# Editing a minibinder against a RelE/ParE family toxin

The target was a type II toxin-antitoxin system RelE/ParE family toxin from Haliscomenobacter sp.

Target sequence: MVNAKYRVIVSNPAQKRLRAIFTYLNENSSTETAQKVRKSLLETVKSLEKMPQRRSVLPGTEDMNPPYRYTKKWSYKIVFKIVELKKEVRVLDFFHEKQNPDKLKKLIK

Starting binder sequence: DEDDEGALTIREQDRFLEFYEFAIADPEGRRLWDRLERTRSPGEAARLILRLAGRFERRVARRAEGGSSASSPERARAARDLLEAMRDIARALR

Backbone model:
Amino acid sequence: MVNAKYRVIVSNPAQKRLRAIFTYLNENSSTETAQKVRKSLLETVKSLEKMPQRRSVLPGTEDMNPPYRYTKKWSYKIVFKIVELKKEVRVLDFFHEKQNPDKLKKLIK
Amino acid sequence: DEDDEGALTIREQDRFLEFYEFAIADPEGRRLWDRLERTRSPGEAARLILRLAGRFERRVARRAEGGSSASSPERARAARDLLEAMRDIARALR
């Protein structure tokens, strides 16, 4: 199907990361901001149900099978992979670009 | 072709985050959550989930009595659904 809908699932590591993001914002900004960011990140994740292949390949993973891909909301990256045989998108991580460069390398390895 | 252990759909993740957000709102809820994350005992996990669910249920009831703008039929239904999901998880762990 040209416009197949993908099943999006959030891996356990990504779940923990999203909780850490919420807690950080709740403690360092406001509960309202933390809830807004959580909602927006999950809405962005939901958008991956359609045409996830249009999202950029994560640099450094081009030779992997499948490669990792990402999309952005504000300064957050949402990293995922597409399991085409299952028509499934697996969200692997959420991270803030300026705070976690080593986390990206660990995810790739 | 194993799914990640404990992977969640978007809807499940959204509900779980609502529960998490409530749990960490006060020091006791946070302590219970931290213990839940560390425990390797299904029985202990079930008891902690039920304690957290009870705390959440009482908070929802208090908001409804206060007549706040957050008190709507849709929110009340969502809260009951979340509580039922939490109790189902605790039952499955026993």
């Amino acid at each position: 199907m040209v416009n197949a809908k993908y099943r999006v699932i959030v891996s356990n590591p990504a779940q923990k990361r999203l909780r850490a993001i919420f807690t950080y914002l709740n403690e360092n900004s406001s509960t309202e901001t933390a809830q807004k960011v959580r909602k927006s990140l999950l809405e962005t994740v939901k958008s991956l149900e359609k045409m996830p292949q249009r999202r950029s390949v994560l640099p450094g993973t081009e030779d992997m099978n499948p490669p990792y891909r990402y999309t952005k909301k504000w300064s957050y990256k949402i990293v995922f992979k597409i399991v085409e045989l299952k028509k499934e998108v697996r969200v692997l991580d959420f991270f803030h670009e300026k705070q976690n460069p080593d986390k990206l390398k660990k995810l790739i390895k | 072709d194993e799914d990640d252990e404990g992977a969640l759909t978007i809807r499940e993740q959204d509900r779980f985050l609502e529960f998490y957000e409530f749990a960490i709102a006060d020091p006791e809820g946070r302590r219970l959550w931290d213990r839940l994350e560390r425990t390797r005992s299904p029985g202990e996990a079930a008891r902690l989930i039920l304690r957290l669910a009870g705390r959440f249920e009482r908070r929802v009831a208090r908001r409804a009595e206060g007549g706040s703008s957050a008190s709507s039929p849709e929110r009340a239904r969502a809260a009951r659904d979340l509580l039922e999901a939490m109790r189902d998880i605790a039952r499955a762990l026993r």

All structures and outcomes below were computed, and none was confirmed by experiment.

## Design 1: L8E+D14E+I24F

In the starting binder, the first template, loop residue L8 paired its backbone with target V10 and lay against target Q15. On helix 1, D14 formed a salt bridge with target R38 and touched L42, while I24 rested on target F22 and T23.

All told, the variant was predicted to bind more weakly. It could not be placed reliably on the target, and no single edit could be blamed.

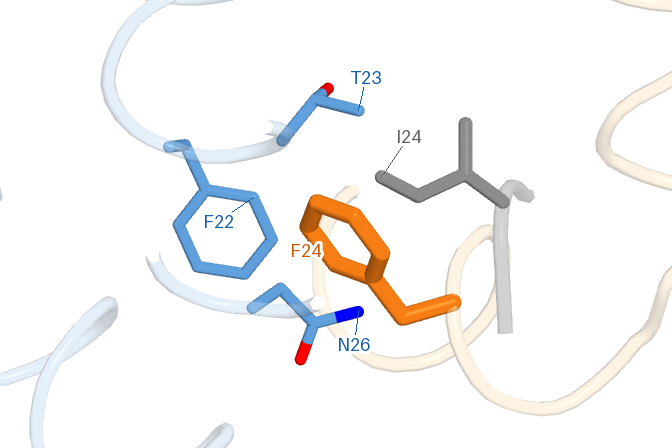
I24F overlaid on the template's pose near target F22, T23 and N26, with the old side chain gray, the new one orange and target residues blue. In every panel, a dashed line is a polar contact in that particular model; the discussion ignores those that don't recur across predictions.

## Design 2: E2D+Y20R

Binder loop residue E2 had no lasting contact. Y20, on helix 1, lay against target R19 and F22 and hydrogen-bonded to T23.

The predicted consequence was weakened binding. No dependable pose emerged, though an arginine beside target R19 may have been repelled.

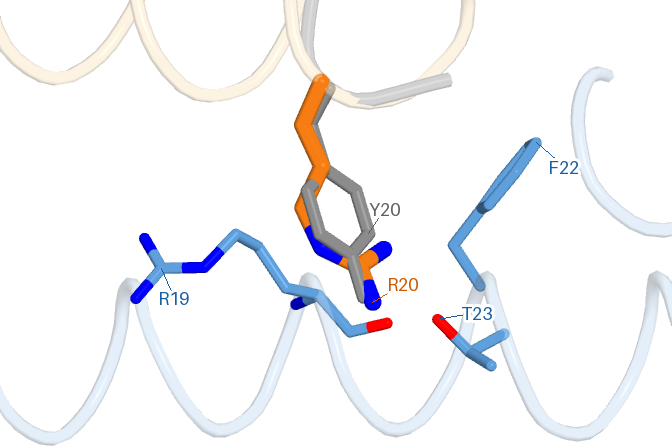
Y20R overlaid on the template's pose, with target R19, F22 and T23.

## Design 3: A7I+I10Y+I24N

Binder loop residue A7 touched target I9. On helix 1, I10 nestled against target V8, V45 and K46, and I24 against target F22 and T23.

These edits seemed to leave predicted affinity lower. The pose was uncertain. Tyrosine may have crowded a largely nonpolar patch, but either other edit could have contributed.

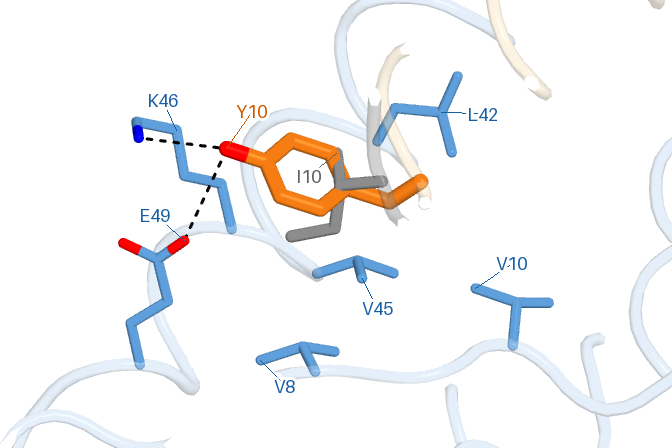
I10Y with target V8, V10, L42, V45, K46 and E49.

## Design 4: D3N+L17H

Binder loop residue D3 sat near the like charge of target E88. L17, on helix 1, contacted target L18, R19 and R38.

The variant was logged as likely looser than the template, with no trustworthy pose predicted. Any relief of repulsion was perhaps outweighed by putting polar histidine against a leucine and the hydrocarbon stems of two arginines.

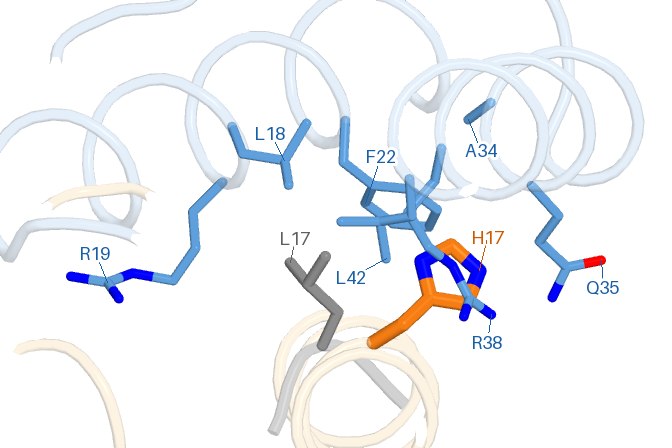
L17H overlaid on the template's pose, with target residues including L18, R19, F22 and R38.

## Design 5: Y20F

Binder Y20 leaned on target R19 and F22 and hydrogen-bonded to T23. The edit removed only its hydroxyl.

All told, Y20F was predicted to bind about as well as the template, and it was not carried forward. Phenylalanine kept the R19 and F22 contacts but lost the hydrogen bond, which apparently contributed little.

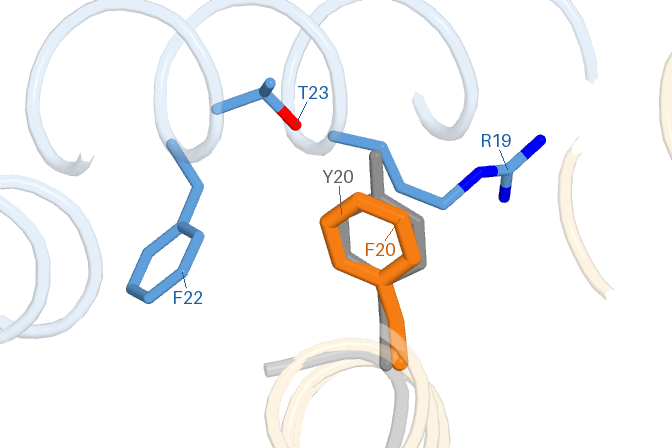
Y20F with target R19, F22 and T23.

## Design 6: I24F

Binder I24, which touched target F22 and T23, was now edited alone.

The computed consequence was weakened binding, without a reliable pose. The larger, rigid ring may have fitted poorly against the target helix. This edit could therefore have contributed to the result of design 1.

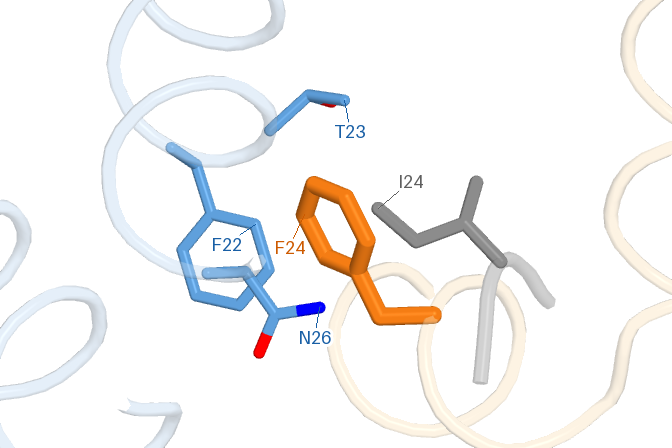
I24F overlaid on the template's pose, with target F22, T23 and N26.

## Design 7: L8E+R30E

Binder L8 contacted target V10 and Q15, and R30, on helix 2, formed a salt bridge with target E27.

The pair appeared to leave modelled affinity lower. The new contacts could not be determined. Reversing the charge opposite E27 plausibly turned attraction into repulsion, and losing leucine's nonpolar surface may have added to the cost.

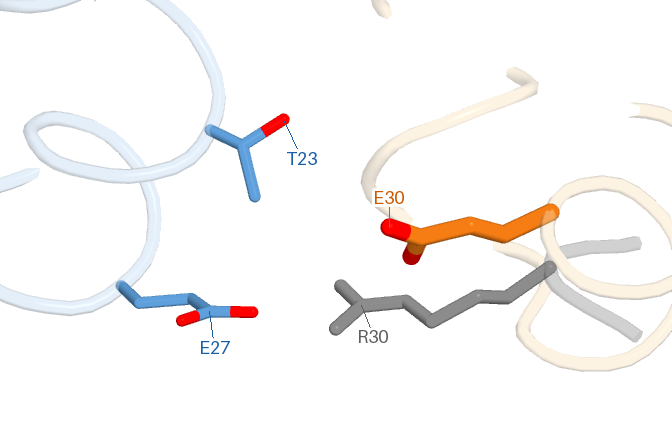
R30E overlaid on the template's pose, with target T23 and E27.

## Design 8: L17A

Binder L17, lodged among target L18, R19 and R38, had its side chain trimmed to a methyl group.

The prediction was for a looser binder than the template, with no settled placement. Alanine probably could not fill the space. Together with design 4, this suggested a need for nonpolar bulk here.

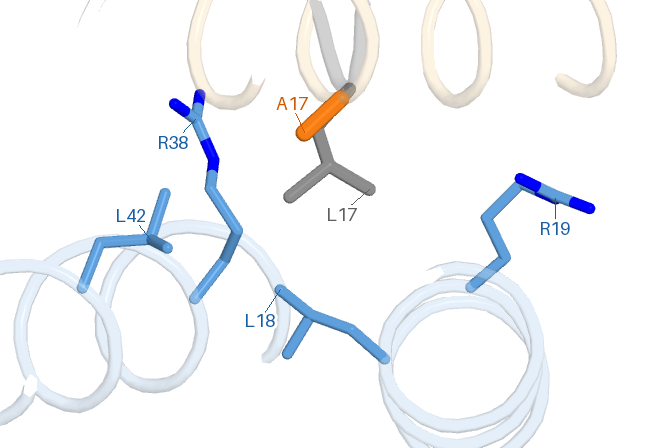
L17A overlaid on the template's pose, with target L18, R19, R38 and L42.

## Design 9: Y20L

Leucine replaced binder Y20, which met target R19, F22 and T23.

All told, Y20L was expected to bind more weakly, and its pose was unresolved. Since phenylalanine had been tolerated, branched leucine may have fitted this surface less comfortably than a flat ring.

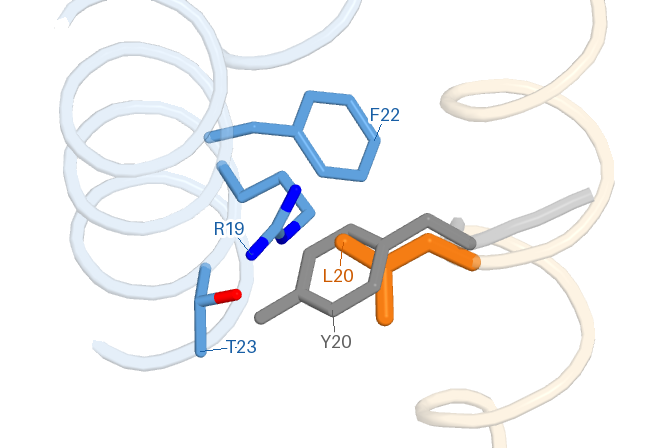
Y20L with target R19, F22 and T23.

## Design 10: Q13A+A45R

Binder Q13, on helix 1, contacted target V10, Q15 and L18. A45, on helix 3, had no regular partner on the target.

The predicted consequence was strengthened binding, and this design became the template. A13 touched only target V10, R45 made no persistent contact, and binder Y20 lost its contact with target F22. A small, helix-favoring alanine may have suited this partly nonpolar spot better than glutamine, although the edits were not tested separately.

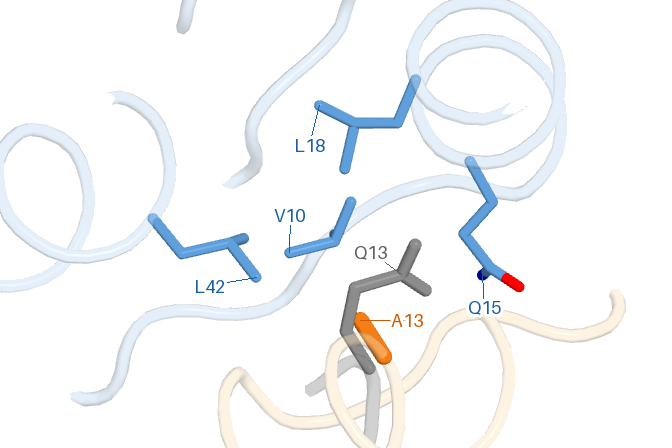
Q13A with target V10, Q15, L18 and L42.

## Design 11: A7H+D14N+E21N

Binder A7 touched target I9. On helix 1, D14 and E21 both formed salt bridges with target R38. D14 also made a backbone hydrogen bond with R38 and touched target L42, while E21 lay against target F22 and R38.

These edits seemed to leave predicted affinity far lower. No credible pose was found. Neutralizing both partners of R38 was a plausible cause, as was crowding by histidine in the loop.

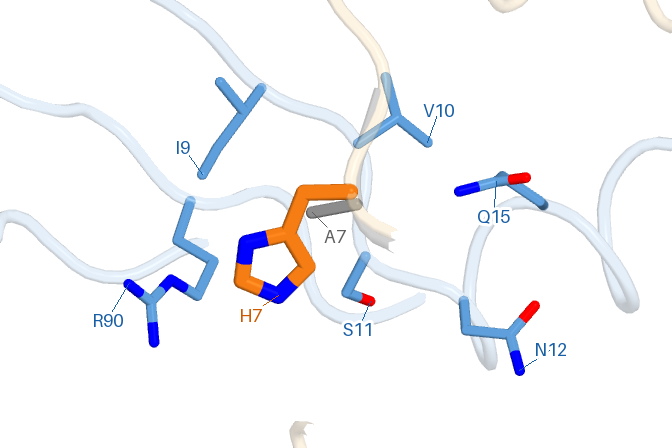
A7H with target I9, V10, S11, N12, Q15 and R90.

## Design 12: D4L+F16P+E21Q

Binder loop residue D4 formed a salt bridge with target R90. On helix 1, F16 grazed target Q15 and R19, and E21 touched target F22 and paired with R38.

The variant was logged as likely far looser than the template, and its predicted placement was unreliable. Proline may have disrupted helix 1, and leucine could not pair with R90, but each edit's share was unknown.

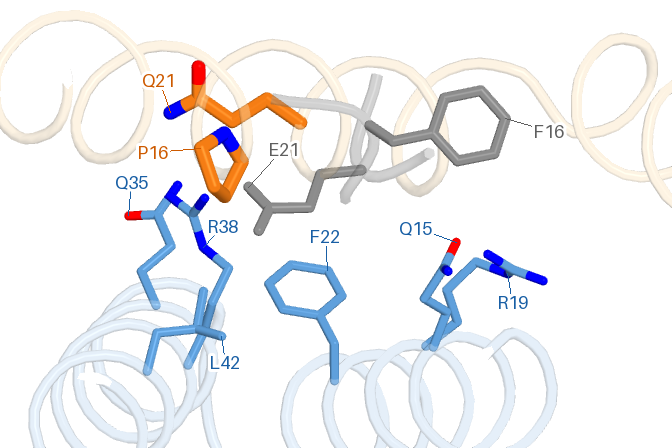
E21Q and F16P overlaid on the template's pose, with target Q15, R19, F22, Q35, R38 and L42.

## Design 13: I10V+F16L+E21Q

Binder I10 contacted target V8, V45 and K46. Binder F16 brushed target Q15 and R19, and binder E21 engaged target F22 and R38.

All told, the variant was predicted to bind more strongly, and it became the template. Binder V10 kept target V8 and K46 but exchanged V45 for L42, while L16 remained marginal. Q21 kept target F22 and traded the salt bridge for a hydrogen bond to target Q35. Binder L17 now also reached target F22.

Smaller side chains may have let helix 1 settle better. The E21 salt bridge was dispensable here, which pointed toward D4L or F16P as the trouble in design 12.

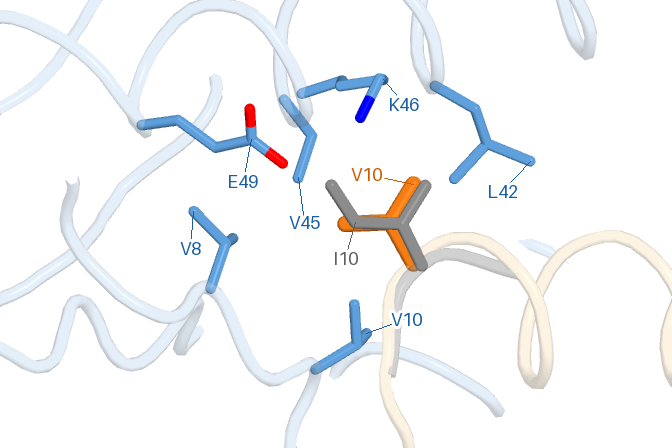
Binder I10V with target V8, V10, L42, V45, K46 and E49.

## Design 14: L36F

Binder L36, on helix 2, had no consistent contact with the target.

The computed consequence was strengthened binding, and L36F was carried forward. F36 had no stable target contact either, but binder R45 gained a hydrogen bond to target N12. The benefit was probably indirect, perhaps through altered packing between the binder's helices.

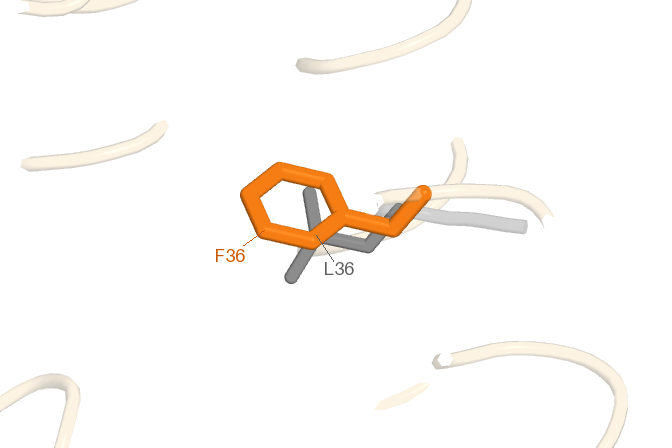
L36F, with no target residue near enough to draw.

## Design 15: E2D+Y20G+F22R

Binder E2, in the loop, and binder F22, on helix 1, had no lasting target contacts. Y20 still touched target R19 and hydrogen-bonded to T23.

The edits appeared to leave predicted affinity higher, and all three entered the template. None of the new residues held a target contact. Binder D4 now lay against its salt-bridge partner, target R90, and binder R45 approached the like charge of target R19.

These contacts did not readily explain the gain. The ring at position 20 was evidently dispensable in this setting, and having no side chain may have been easier to accommodate than an ill-fitting leucine or arginine.

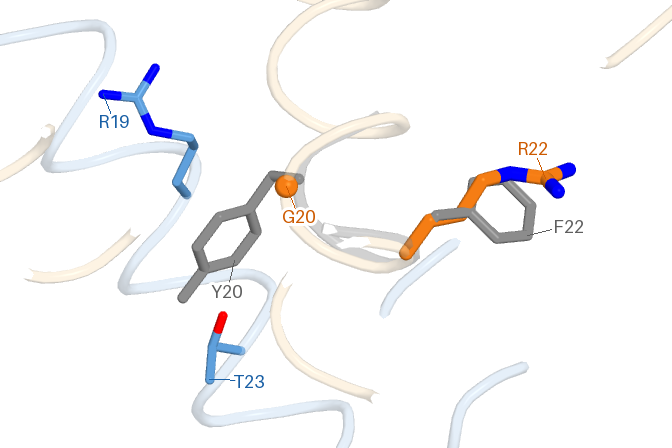
Binder Y20G and F22R with target R19 and T23.

## Design 16: A25R+E28R+A92G

Binder A25, E28 and A92, on helices 1, 2 and 4 respectively, had no regular target partners.

The prediction put the variant about on par with the template, which was retained. The new residues also stayed clear of the target, so the added positive charge was probably too distant to matter.

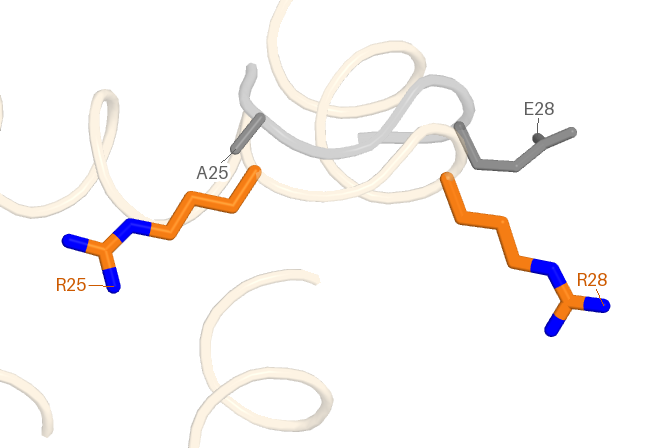
A25R and E28R, with no target residue near enough to draw.

## Design 17: E5M+A13L+E18Y

Binder loop residue E5 grazed target N12. On helix 1, A13 touched target V10, and E18 just reached target R38.

All told, the variant was predicted to bind far more weakly. M5 and Y18 held no target contacts, while L13 reached target V10, Q15 and L18. Binder V10 and F36 gained contacts with target V45 and R19 respectively, and Q21 hydrogen-bonded to target Q35, but R45 lost its bond to target N12.

Added contacts thus did not make a better design. Leucine touched the same residues as the original glutamine, so bulk at position 13 may have shifted the helix unfavorably, though the two lost negative charges could also have mattered.

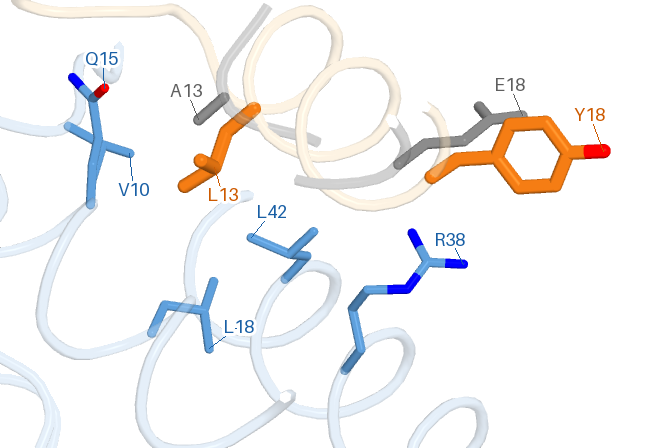
A13L and E18Y with target V10, Q15, L18, R38 and L42.

## Design 18: L8V+F36Y

Binder L8 paired with the backbone of target V10 and touched Q15. Binder F36 by now skimmed target R19.

The modelled consequence was greatly weakened binding. Binder V8 kept both interactions, and Y36 grazed target Q15 instead. Binder V10 gained contact with target K46, D14 a backbone hydrogen bond with target R38, and E18 a salt bridge with that arginine. Binder R45 was no longer close to target R19. These seemingly benign changes did not explain the loss.

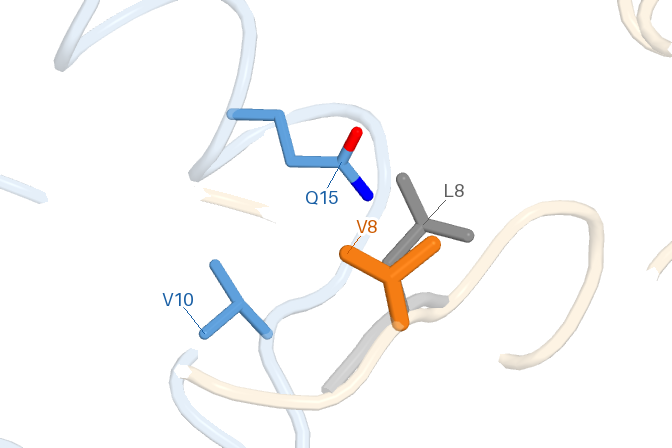
L8V with target V10 and Q15.

## Design 19: D3E+L16F

In this template, binder D3 formed a salt bridge with target K81. Binder L16, here returned to phenylalanine, brushed target Q15 and R19.

The pair seemed to leave predicted affinity far lower, and the template stood. E3 kept the salt bridge, and F16 grazed only R19. Binder V10, D14 and E18 gained the same contacts as in design 18. The contacts offered no clear cause, although the result agreed with design 13 in hinting that leucine suited position 16 better.

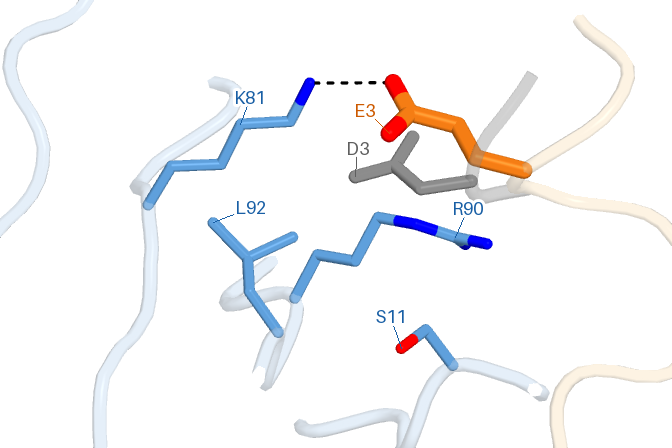
D3E with target S11, K81, R90 and L92.

## The final design

Design 15 was the best overall, with a confidently modelled interface and far stronger predicted binding than the start. It carried E2D+I10V+Q13A+F16L+Y20G+E21Q+F22R+L36F+A45R.

Final binder sequence: DDDDEGALTVREADRLLEFGQRAIADPEGRRLWDRFERTRSPGERARLILRLAGRFERRVARRAEGGSSASSPERARAARDLLEAMRDIARALR

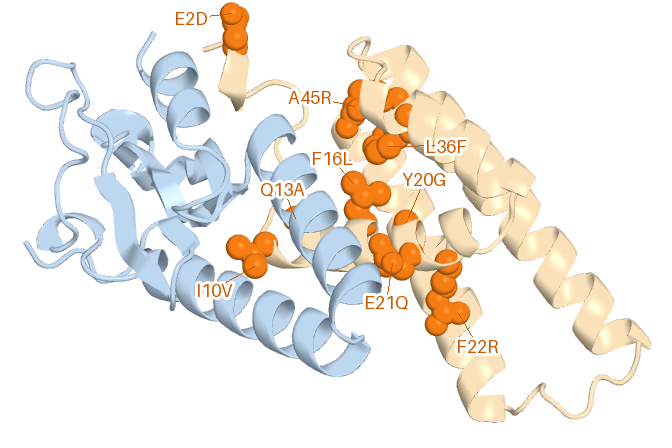
The final complex, with the target pale blue, the binder pale orange and side chains that differ from the start as orange spheres.

## What the target wants from a binder

The predictions favored a compact nonpolar face on helix 1. Binder L17, against target L18, R19, F22 and R38, had the most direct support, since trimming it alone was harmful. Valine at 10, against target V8 and L42, alanine at 13, against target V10, and leucine at 16 were favored within combined edits. Phenylalanine at 36 helped by itself, apparently indirectly.

The favored design also paired the backbone of L8 with target V10 and met the target's positive charges with acids: D3 with target K81, D4 with R90, D14 with R38 and E37 with R19. Binder W33 lay against R19 too, and R45 hydrogen-bonded to target N12. None of these was tested alone. Neutral glutamine sufficed at 21, and position 20 accepted an aromatic ring or, alongside other edits, glycine.

As single edits, the predictions disfavored L17A, Y20L and I24F. They also disfavored combinations that enlarged positions 7, 10 or 13, replaced L8, put proline in helix 1 or neutralized both D14 and E21. Even conservative pairs of edits could sharply lower predicted affinity while leaving the main contacts intact.